Student: How does a binder grip a helical surface where greasy side chains lie among charges of both signs? That is the problem posed by this bacterial SAP domain-containing protein and a minibinder of 91 residues.

The target sequence is: MSNYIELEDYDRKLIDDSLRNMMKENDRSGSGTREELTRKYYQDINVTLFELRLKIQSPDLDSKKYKDLSLSDLKLIKSCILGLDDSNHQKSLVEQDEIEYYKRCKLQMSALLEKISAIEQHTMYSGLL

The starting binder is: DDLDFSGGASGSVSPDGTVLSFRSYAADSGDRDNYLEVEYDKSTKKFTYYESSMTEYELVSALNDALYFYEQYADPEDVYRIVEEIARRLR

Folding the sequences together gives this model.
């Protein structure tokens, strides 16, 4: 039987925020280069990220139904979560009056990473069975 | 009453608040008619759209702006359903 980890509305919002942040960073990187192949690389990643955002926010992806996320999707989500966590860390070094906010953000991101990793493990075992 | 979004996007709301209209031009089209239009009626939950000759990235960029516009006036569940359906039909 399956050991489902539920992604609540709050988790899905945090995932969406992480994907949005990566899309913004990719737009900056693509705009900052003169190389067309490098710019297209970032644009192609953003197409993929946008499609993943639609998957995460789809009405059919209820909190108990994350079977539609592939291992590739889950790895990308984790990468984006780590990216937002790093961005928040860098901001916390400058914005001292927001330090408690960033501490809460870090705890939330750590908890979410644990959930995503558990879903990833469940997906690997289910695909083997 | 029209709000400009970055890159030539705009949206408007009908006087009674029920019809939400969005238009975005492709970033590199200049005077050309490469654009996306979306109209959503909240009372019927039906939408119509028109797209002209956008690349995949231009379409994604326009749909991302549409998400931003519609999130201001419609339920998030309906917003993502609209954008997901348009993305699916055009791809």

Tutor: It has to cover the nonpolar patch while accommodating the polar groups around it. The target's Val47, Phe50 and Leu54 form that patch, with Asp16, Arg20, Asp27, Glu51 and Arg53 nearby. The binder meets it with two helices, and Val60, Leu63, Asn64, Leu67 and Val83 gather around the Phe50 ring. All structures and binding changes here are computed, not measured. Each mutant is compared with its parent, the best design up to that point.

Student: Could D1S give the binder a tighter hold on the target?

Tutor: No, the predicted hold stays similar. Asp1 sits in a loop at the binder's N-terminus, and neither it nor serine makes steady contact with the target, so removing its charge seems to matter little. The parent stays.

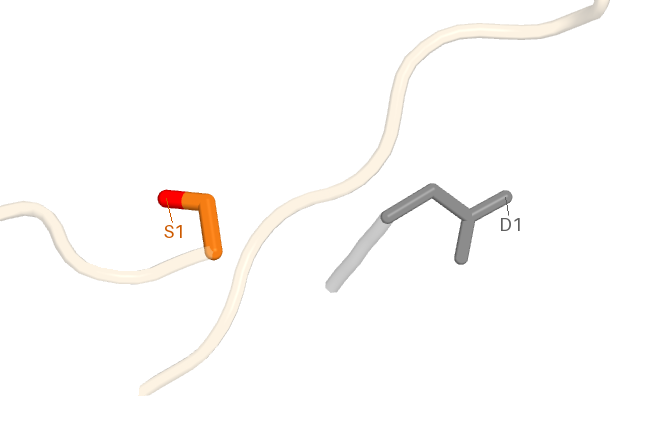
D1S, with the old binder overlaid on the new pose and no target residue close enough to draw; close-ups show the old side chain in gray, the new in orange and target residues in blue. The close-ups each come from a single predicted structure, whose polar contacts are dashed; the discussion ignores those that don't recur across predictions.

Student: Give me a call on V60L: keep, cut, or indifferent?

Tutor: Cut; predicted binding worsens sharply. Val60, on the binder's first helix, rests against the target's Val47 and Phe50. Leucine is also nonpolar but reaches farther, and with it no reliable bound arrangement emerges. The likely reading is that the extra carbon has nowhere to go.

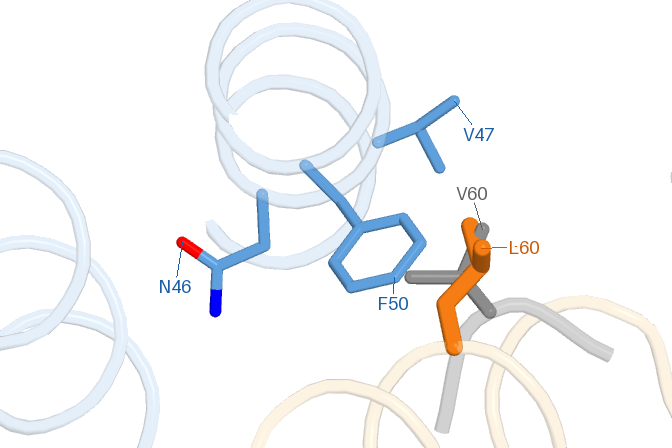
V60L beside the target's Asn46, Val47 and Phe50.

Student: Does the E56Q mutant bind less or more avidly than the parent?

Tutor: About equally, by prediction. Glu56, on the first helix, touches the target's Val47 and lies near the like-charged Glu51. Glutamine keeps the packing and removes that charge, while the binder's Glu84 picks up the target's Pro59. The apparent repulsion probably costs little, and the edit is not kept.

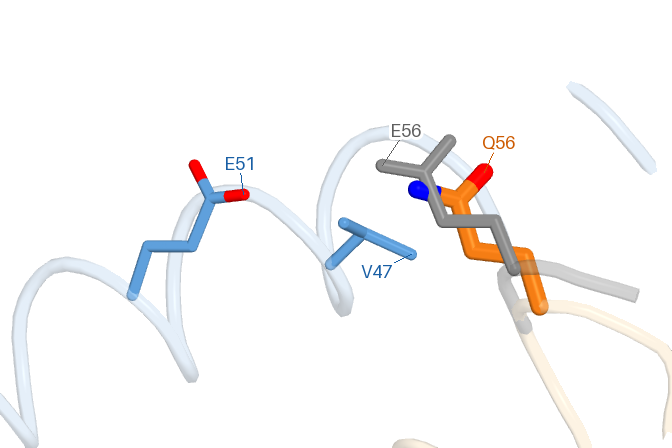
E56Q with the target's Val47 and Glu51.

Student: Is the E84S mutant a stronger binder than the parent?

Tutor: Yes, it is predicted to be stronger. Glu84, on the binder's second helix, only grazes the target's Leu54 and Ser58, and serine just brushes Leu54. No new contact explains the gain, though a small neutral group may sit more easily than a carboxylate beside a nonpolar patch. E84S joins the parent.

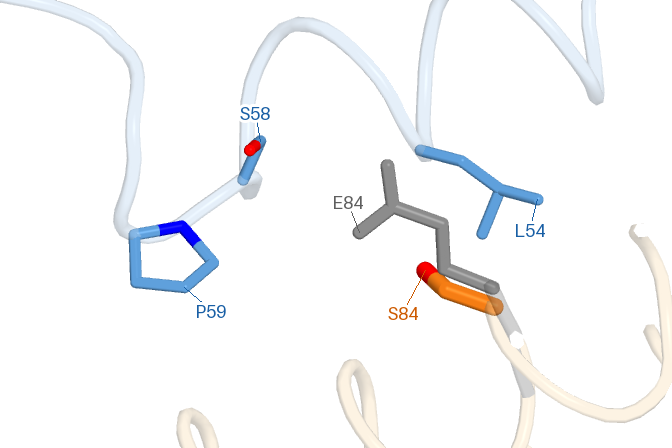
E84S near the target's Leu54, Ser58 and Pro59.

Student: What is the net effect on binding of R91Y?

Tutor: A large predicted loss. The binder's terminal Arg91 pairs with the target's Glu51 in the starting design, but has no steady partner in this parent. Tyrosine packs against Glu51 and hydrogen-bonds to it, so the contacts don't explain the drop. Losing a positive charge near that acid might contribute. Arginine stays.

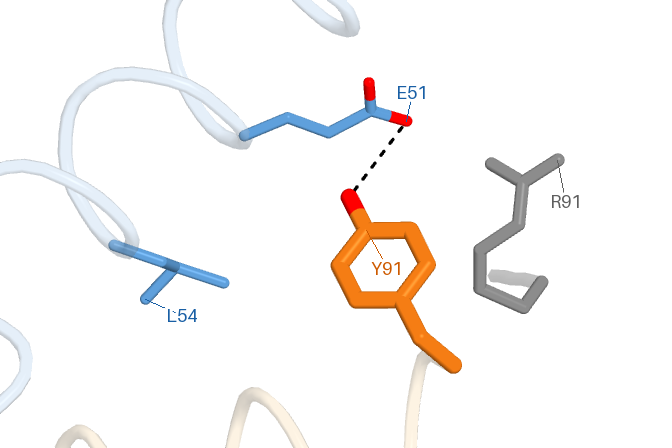
R91Y with the target's Glu51 and Leu54.

Student: Could E71D tighten the hold?

Tutor: No, the modelled hold is looser. Glu71, on the first helix, forms a salt bridge with the target's Arg20. Aspartate has the same charge but is one methylene shorter, and it finds no lasting partner. It presumably brings a charge to the interface without the reach to pair it. The edit is dropped.

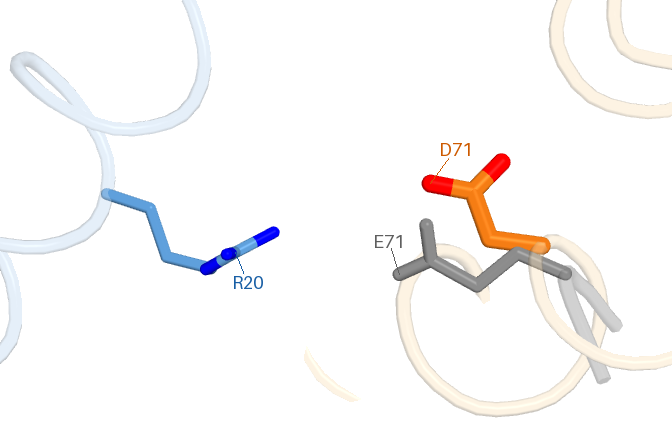
E71D and the target's Arg20.

Student: Keep, cut, or indifferent on L63I?

Tutor: Cut; binding is predicted to be far worse. Leu63, on the first helix, lies against the target's Phe50, and with isoleucine the binder has no dependable placement. The two are isomers, so shape is the suspect: isoleucine branches next to the backbone and may fit poorly between helix and ring.

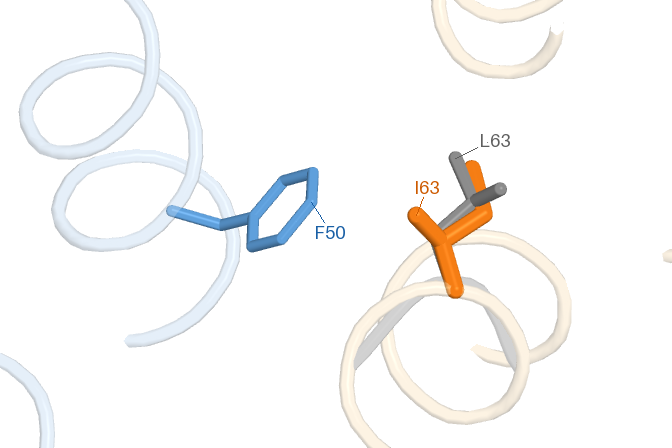
L63I next to the target's Phe50.

Student: Would the V60F mutant bind less or more avidly?

Tutor: Much less avidly, in the prediction. Phenylalanine next to the target's Phe50 might suggest ring stacking, but valine's packing against Val47 and Phe50 gives way to an uncertain complex. As with leucine, the space appears too tight for a bigger side chain. The parent keeps valine.

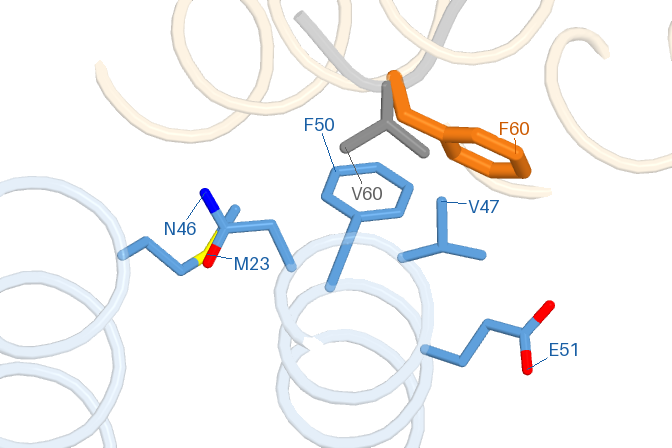
V60F among the target's Met23, Asn46, Val47, Phe50 and Glu51.

Student: Is L63P stronger than the parent?

Tutor: No, it is computed to be far weaker, with no trustworthy docking. Proline lacks the leucine's reach toward the target's Phe50, and it has no backbone NH to sustain the helix. Together with the isoleucine result, this suggests that the position needs both leucine's shape and a regular helix. Leu63 stays.

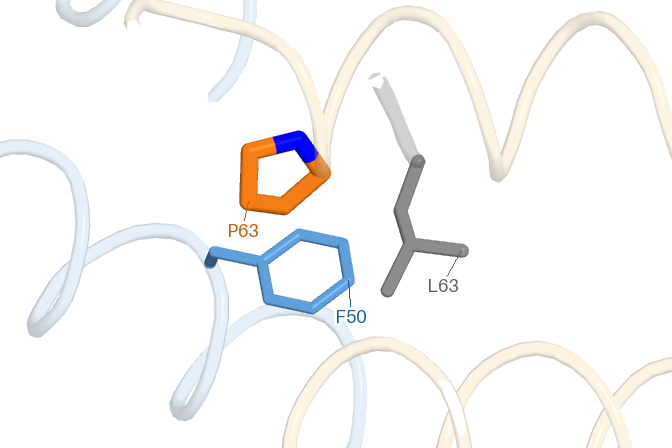
L63P beside the target's Phe50.

Student: What does A87V do to binding overall?

Tutor: It has essentially no predicted effect. Ala87, on the second helix, skims the target's Leu54, and valine packs against it properly. There seems to be room for the extra methyl groups, but the added contact brings no clear benefit, so the parent keeps alanine.

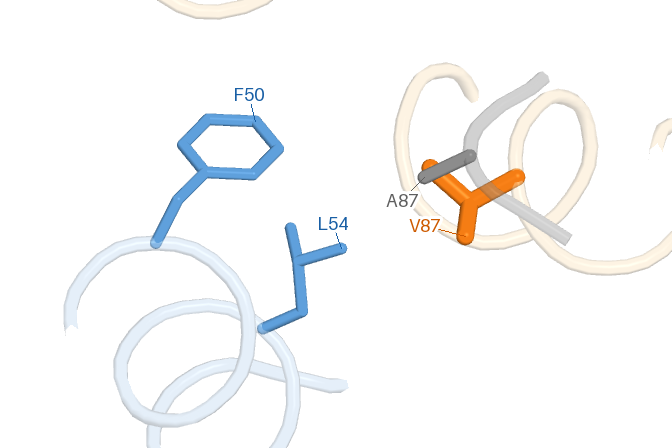
A87V with the target's Phe50 and Leu54.

Student: Could Y57K give a firmer grip?

Tutor: No, the predicted grip is much looser. Tyr57, on the first helix, leans on the target's Gln43 and hydrogen-bonds to Asp27. Lysine keeps Gln43 but exchanges the Asp27 bond for a salt bridge with Asp44. A flexible chain with an ion pair apparently cannot replace a rigid ring and its well-placed hydroxyl. The edit is discarded.

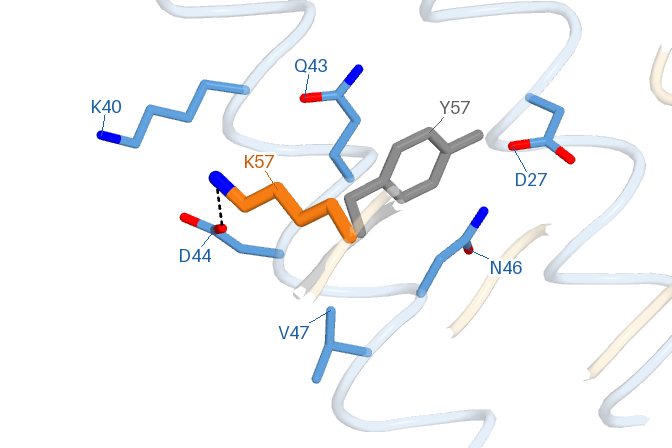
Y57K amid the target's Asp27, Lys40, Gln43, Asp44, Asn46 and Val47.

Student: What is your call on Y57S?

Tutor: Cut; modelled binding worsens, though less than with lysine. Serine still touches the target's Gln43, but the bond to Asp27 is gone. It has a hydroxyl, as tyrosine does, yet presumably holds it too close to the backbone to span the gap.

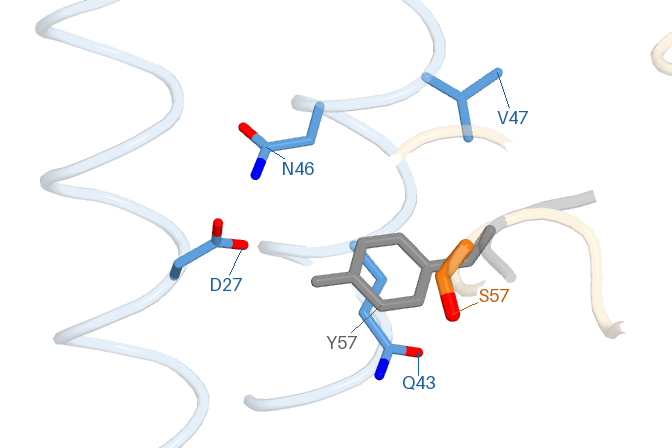
Y57S with the target's Asp27, Gln43, Asn46 and Val47.

Student: Does Y57D bind less or more avidly than the parent?

Tutor: Far less avidly, by prediction, and no convincing complex forms. Aspartate removes the ring that lies on the target's Gln43 and puts an acid where tyrosine donates a hydrogen bond to Asp27. Every replacement tried here forfeits that bond, and a charge of either sign seems to add to the cost. Tyr57 stays.

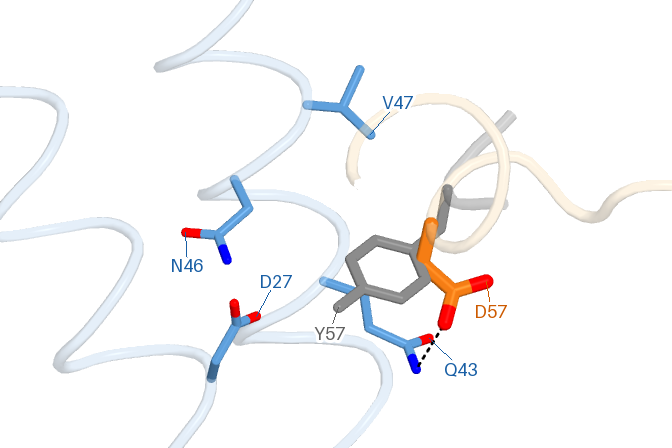
Y57D near the target's Asp27, Gln43, Asn46 and Val47.

Student: Is the E71R mutant a stronger binder?

Tutor: No, it is predicted to be weaker. Arginine abandons glutamate's bridge to the target's Arg20, pairs with Asp16 and Asp17, and packs on Lys13, but it also approaches the positive Arg53. The binder shifts: its Asp4 reaches Arg20 and Lys24, its Tyr68 meets Arg20, and its Glu56 leaves Glu51. Repulsion or the shift may outweigh the new ion pairs. The parent is unchanged.

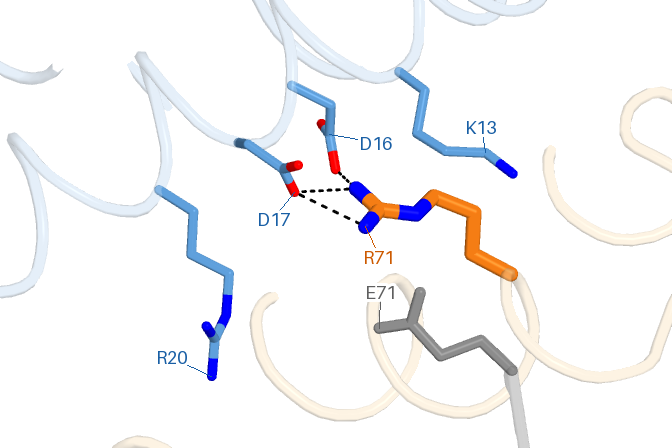
E71R with the target's Lys13, Asp16, Asp17 and Arg20.

Student: What is the net effect of N64S?

Tutor: A predicted gain. Asn64, on the first helix, touches the target's Met23 and Phe50 and hydrogen-bonds to Arg53. Serine keeps Phe50 and the hydrogen bond with less bulk, which may let the helix settle better. The binder's Asp4 now pairs with the target's Lys24, and Tyr68 lies against Arg20, while Glu71 loses its bridge to Arg20. N64S is carried forward.

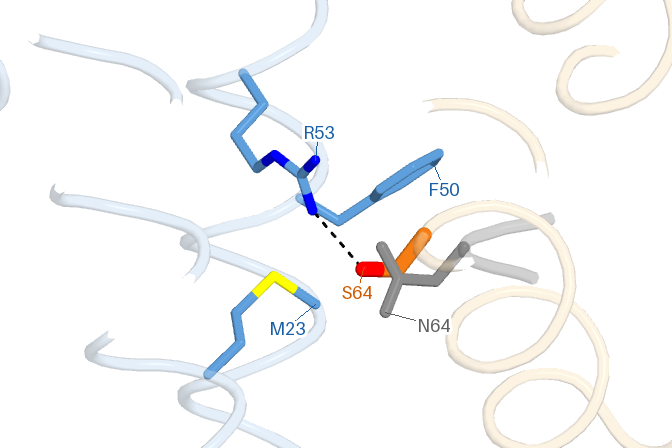
N64S beside the target's Met23, Phe50 and Arg53.

Student: Could V60A give the binder a tighter hold?

Tutor: Yes, the computed hold is tighter. Alanine's methyl group still contacts the target's Val47 and Phe50, just as valine does. Leucine and phenylalanine both fare badly here, so the consistent inference is that the helices approach closely and even valine crowds them. V60A enters the parent.

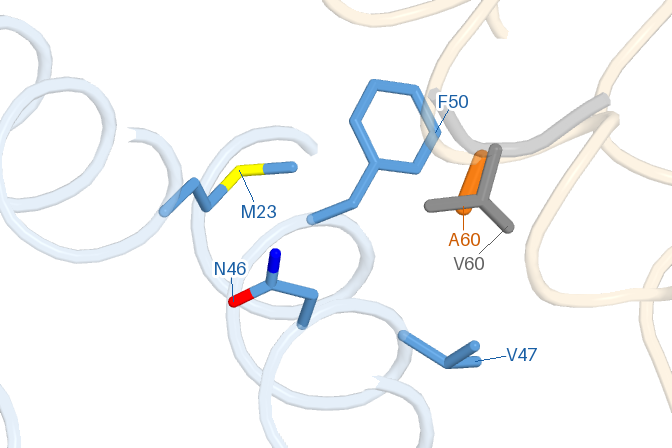
V60A among the target's Met23, Asn46, Val47 and Phe50.

Student: Keep, cut, or indifferent for E71N?

Tutor: Keep; predicted binding improves. In this parent, Glu71 pairs with the target's Lys13 but sits close to the like-charged Asp16. Asparagine instead hydrogen-bonds to Gln57. The binder's Leu67 gains contact with Arg53, its Pro76 backbone bonds to Gln57, and Glu77 meets Pro59, while Tyr57 leaves Asn46. A neutral amide may suit these mixed charges better than glutamate, aspartate or arginine, although the last two are judged in an earlier parent.

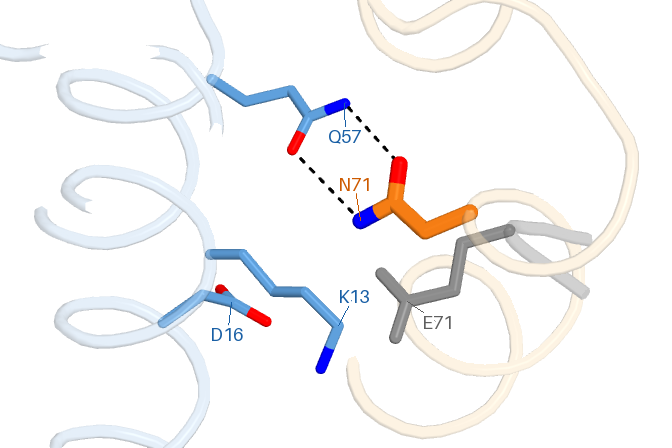
E71N with the target's Lys13, Asp16 and Gln57.

Student: Does the Y68I mutant bind less or more avidly?

Tutor: Less avidly, the prediction says. Tyr68, on the first helix, lies against the target's Arg20, and so does isoleucine. However, the binder's Ser64 trades Met23 for Phe50, Leu67 loses Arg53, and Asn71 loses its bond to Gln57, though Tyr57 regains Asn46. A flat aromatic face suits arginine and may help seat the neighbouring residues. Tyr68 stays.

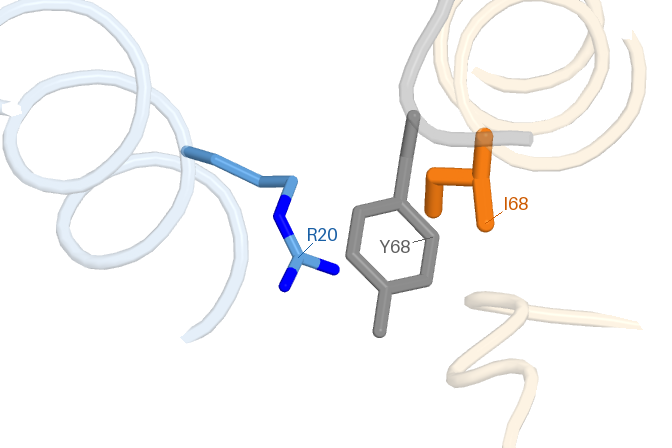
Y68I against the target's Arg20.

Student: Is S64E stronger than the parent?

Tutor: No, it is predicted to be much weaker. Serine touches the target's Met23 and hydrogen-bonds to Arg53. Glutamate makes a salt bridge with Arg53, but the binder moves. Its Leu67 gains Phe50, while Asp4 loses Arg20 and Lys24, and Ala60 loses Val47. Since serine also beats asparagine, this spot probably has too little room for a long charged side chain. The edit is rejected.

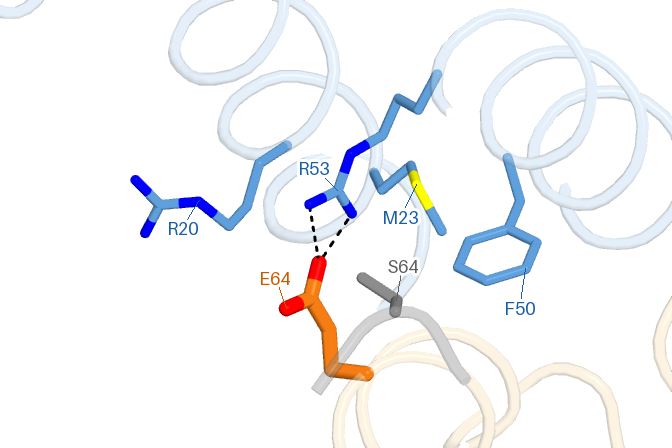
S64E with the target's Arg20, Met23, Phe50 and Arg53.

Student: Which design comes out best?

Tutor: The one carrying E84S, N64S, V60A and E71N. It is predicted to bind far better than the start, with a confidently modelled interface.

Its sequence is: DDLDFSGGASGSVSPDGTVLSFRSYAADSGDRDNYLEVEYDKSTKKFTYYESSMTEYELASALSDALYFYNQYADPEDVYRIVSEIARRLR

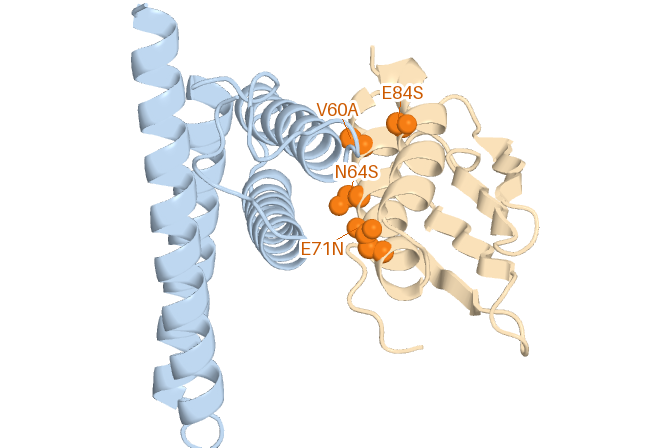
The final complex, with the target in pale blue, the binder in pale orange and the side chains that differ from the start as orange spheres.

Student: So what does this target want from a binder?

Tutor: The predictions favor a close nonpolar fit over the target's Val47, Phe50 and Leu54. The binder supplies it with a small Ala60 and with Leu63, whose shape seems important. Tyr80, Val83 and Leu90 complete the cover, although no mutant tests them.

Around that core, they favor aromatic and small neutral side chains. The binder's Tyr57 reaches the target's Asp27 and rests on Gln43, while Tyr68 lies against Arg20. Ser64 bonds to Arg53, Asn71 bonds to Gln57, and serine is preferred to glutamate at 84. The binder's Asp4 also engages Arg20 and Lys24, and Arg91 is worth retaining over tyrosine, for reasons the contacts leave unclear.

They argue against bulk at binder position 60, isoleucine or proline at 63, and replacing the tyrosine at 57 or 68. Charges added at 57, 64 or 71 deserve caution too: each can form a new salt bridge with this target and still lower predicted binding.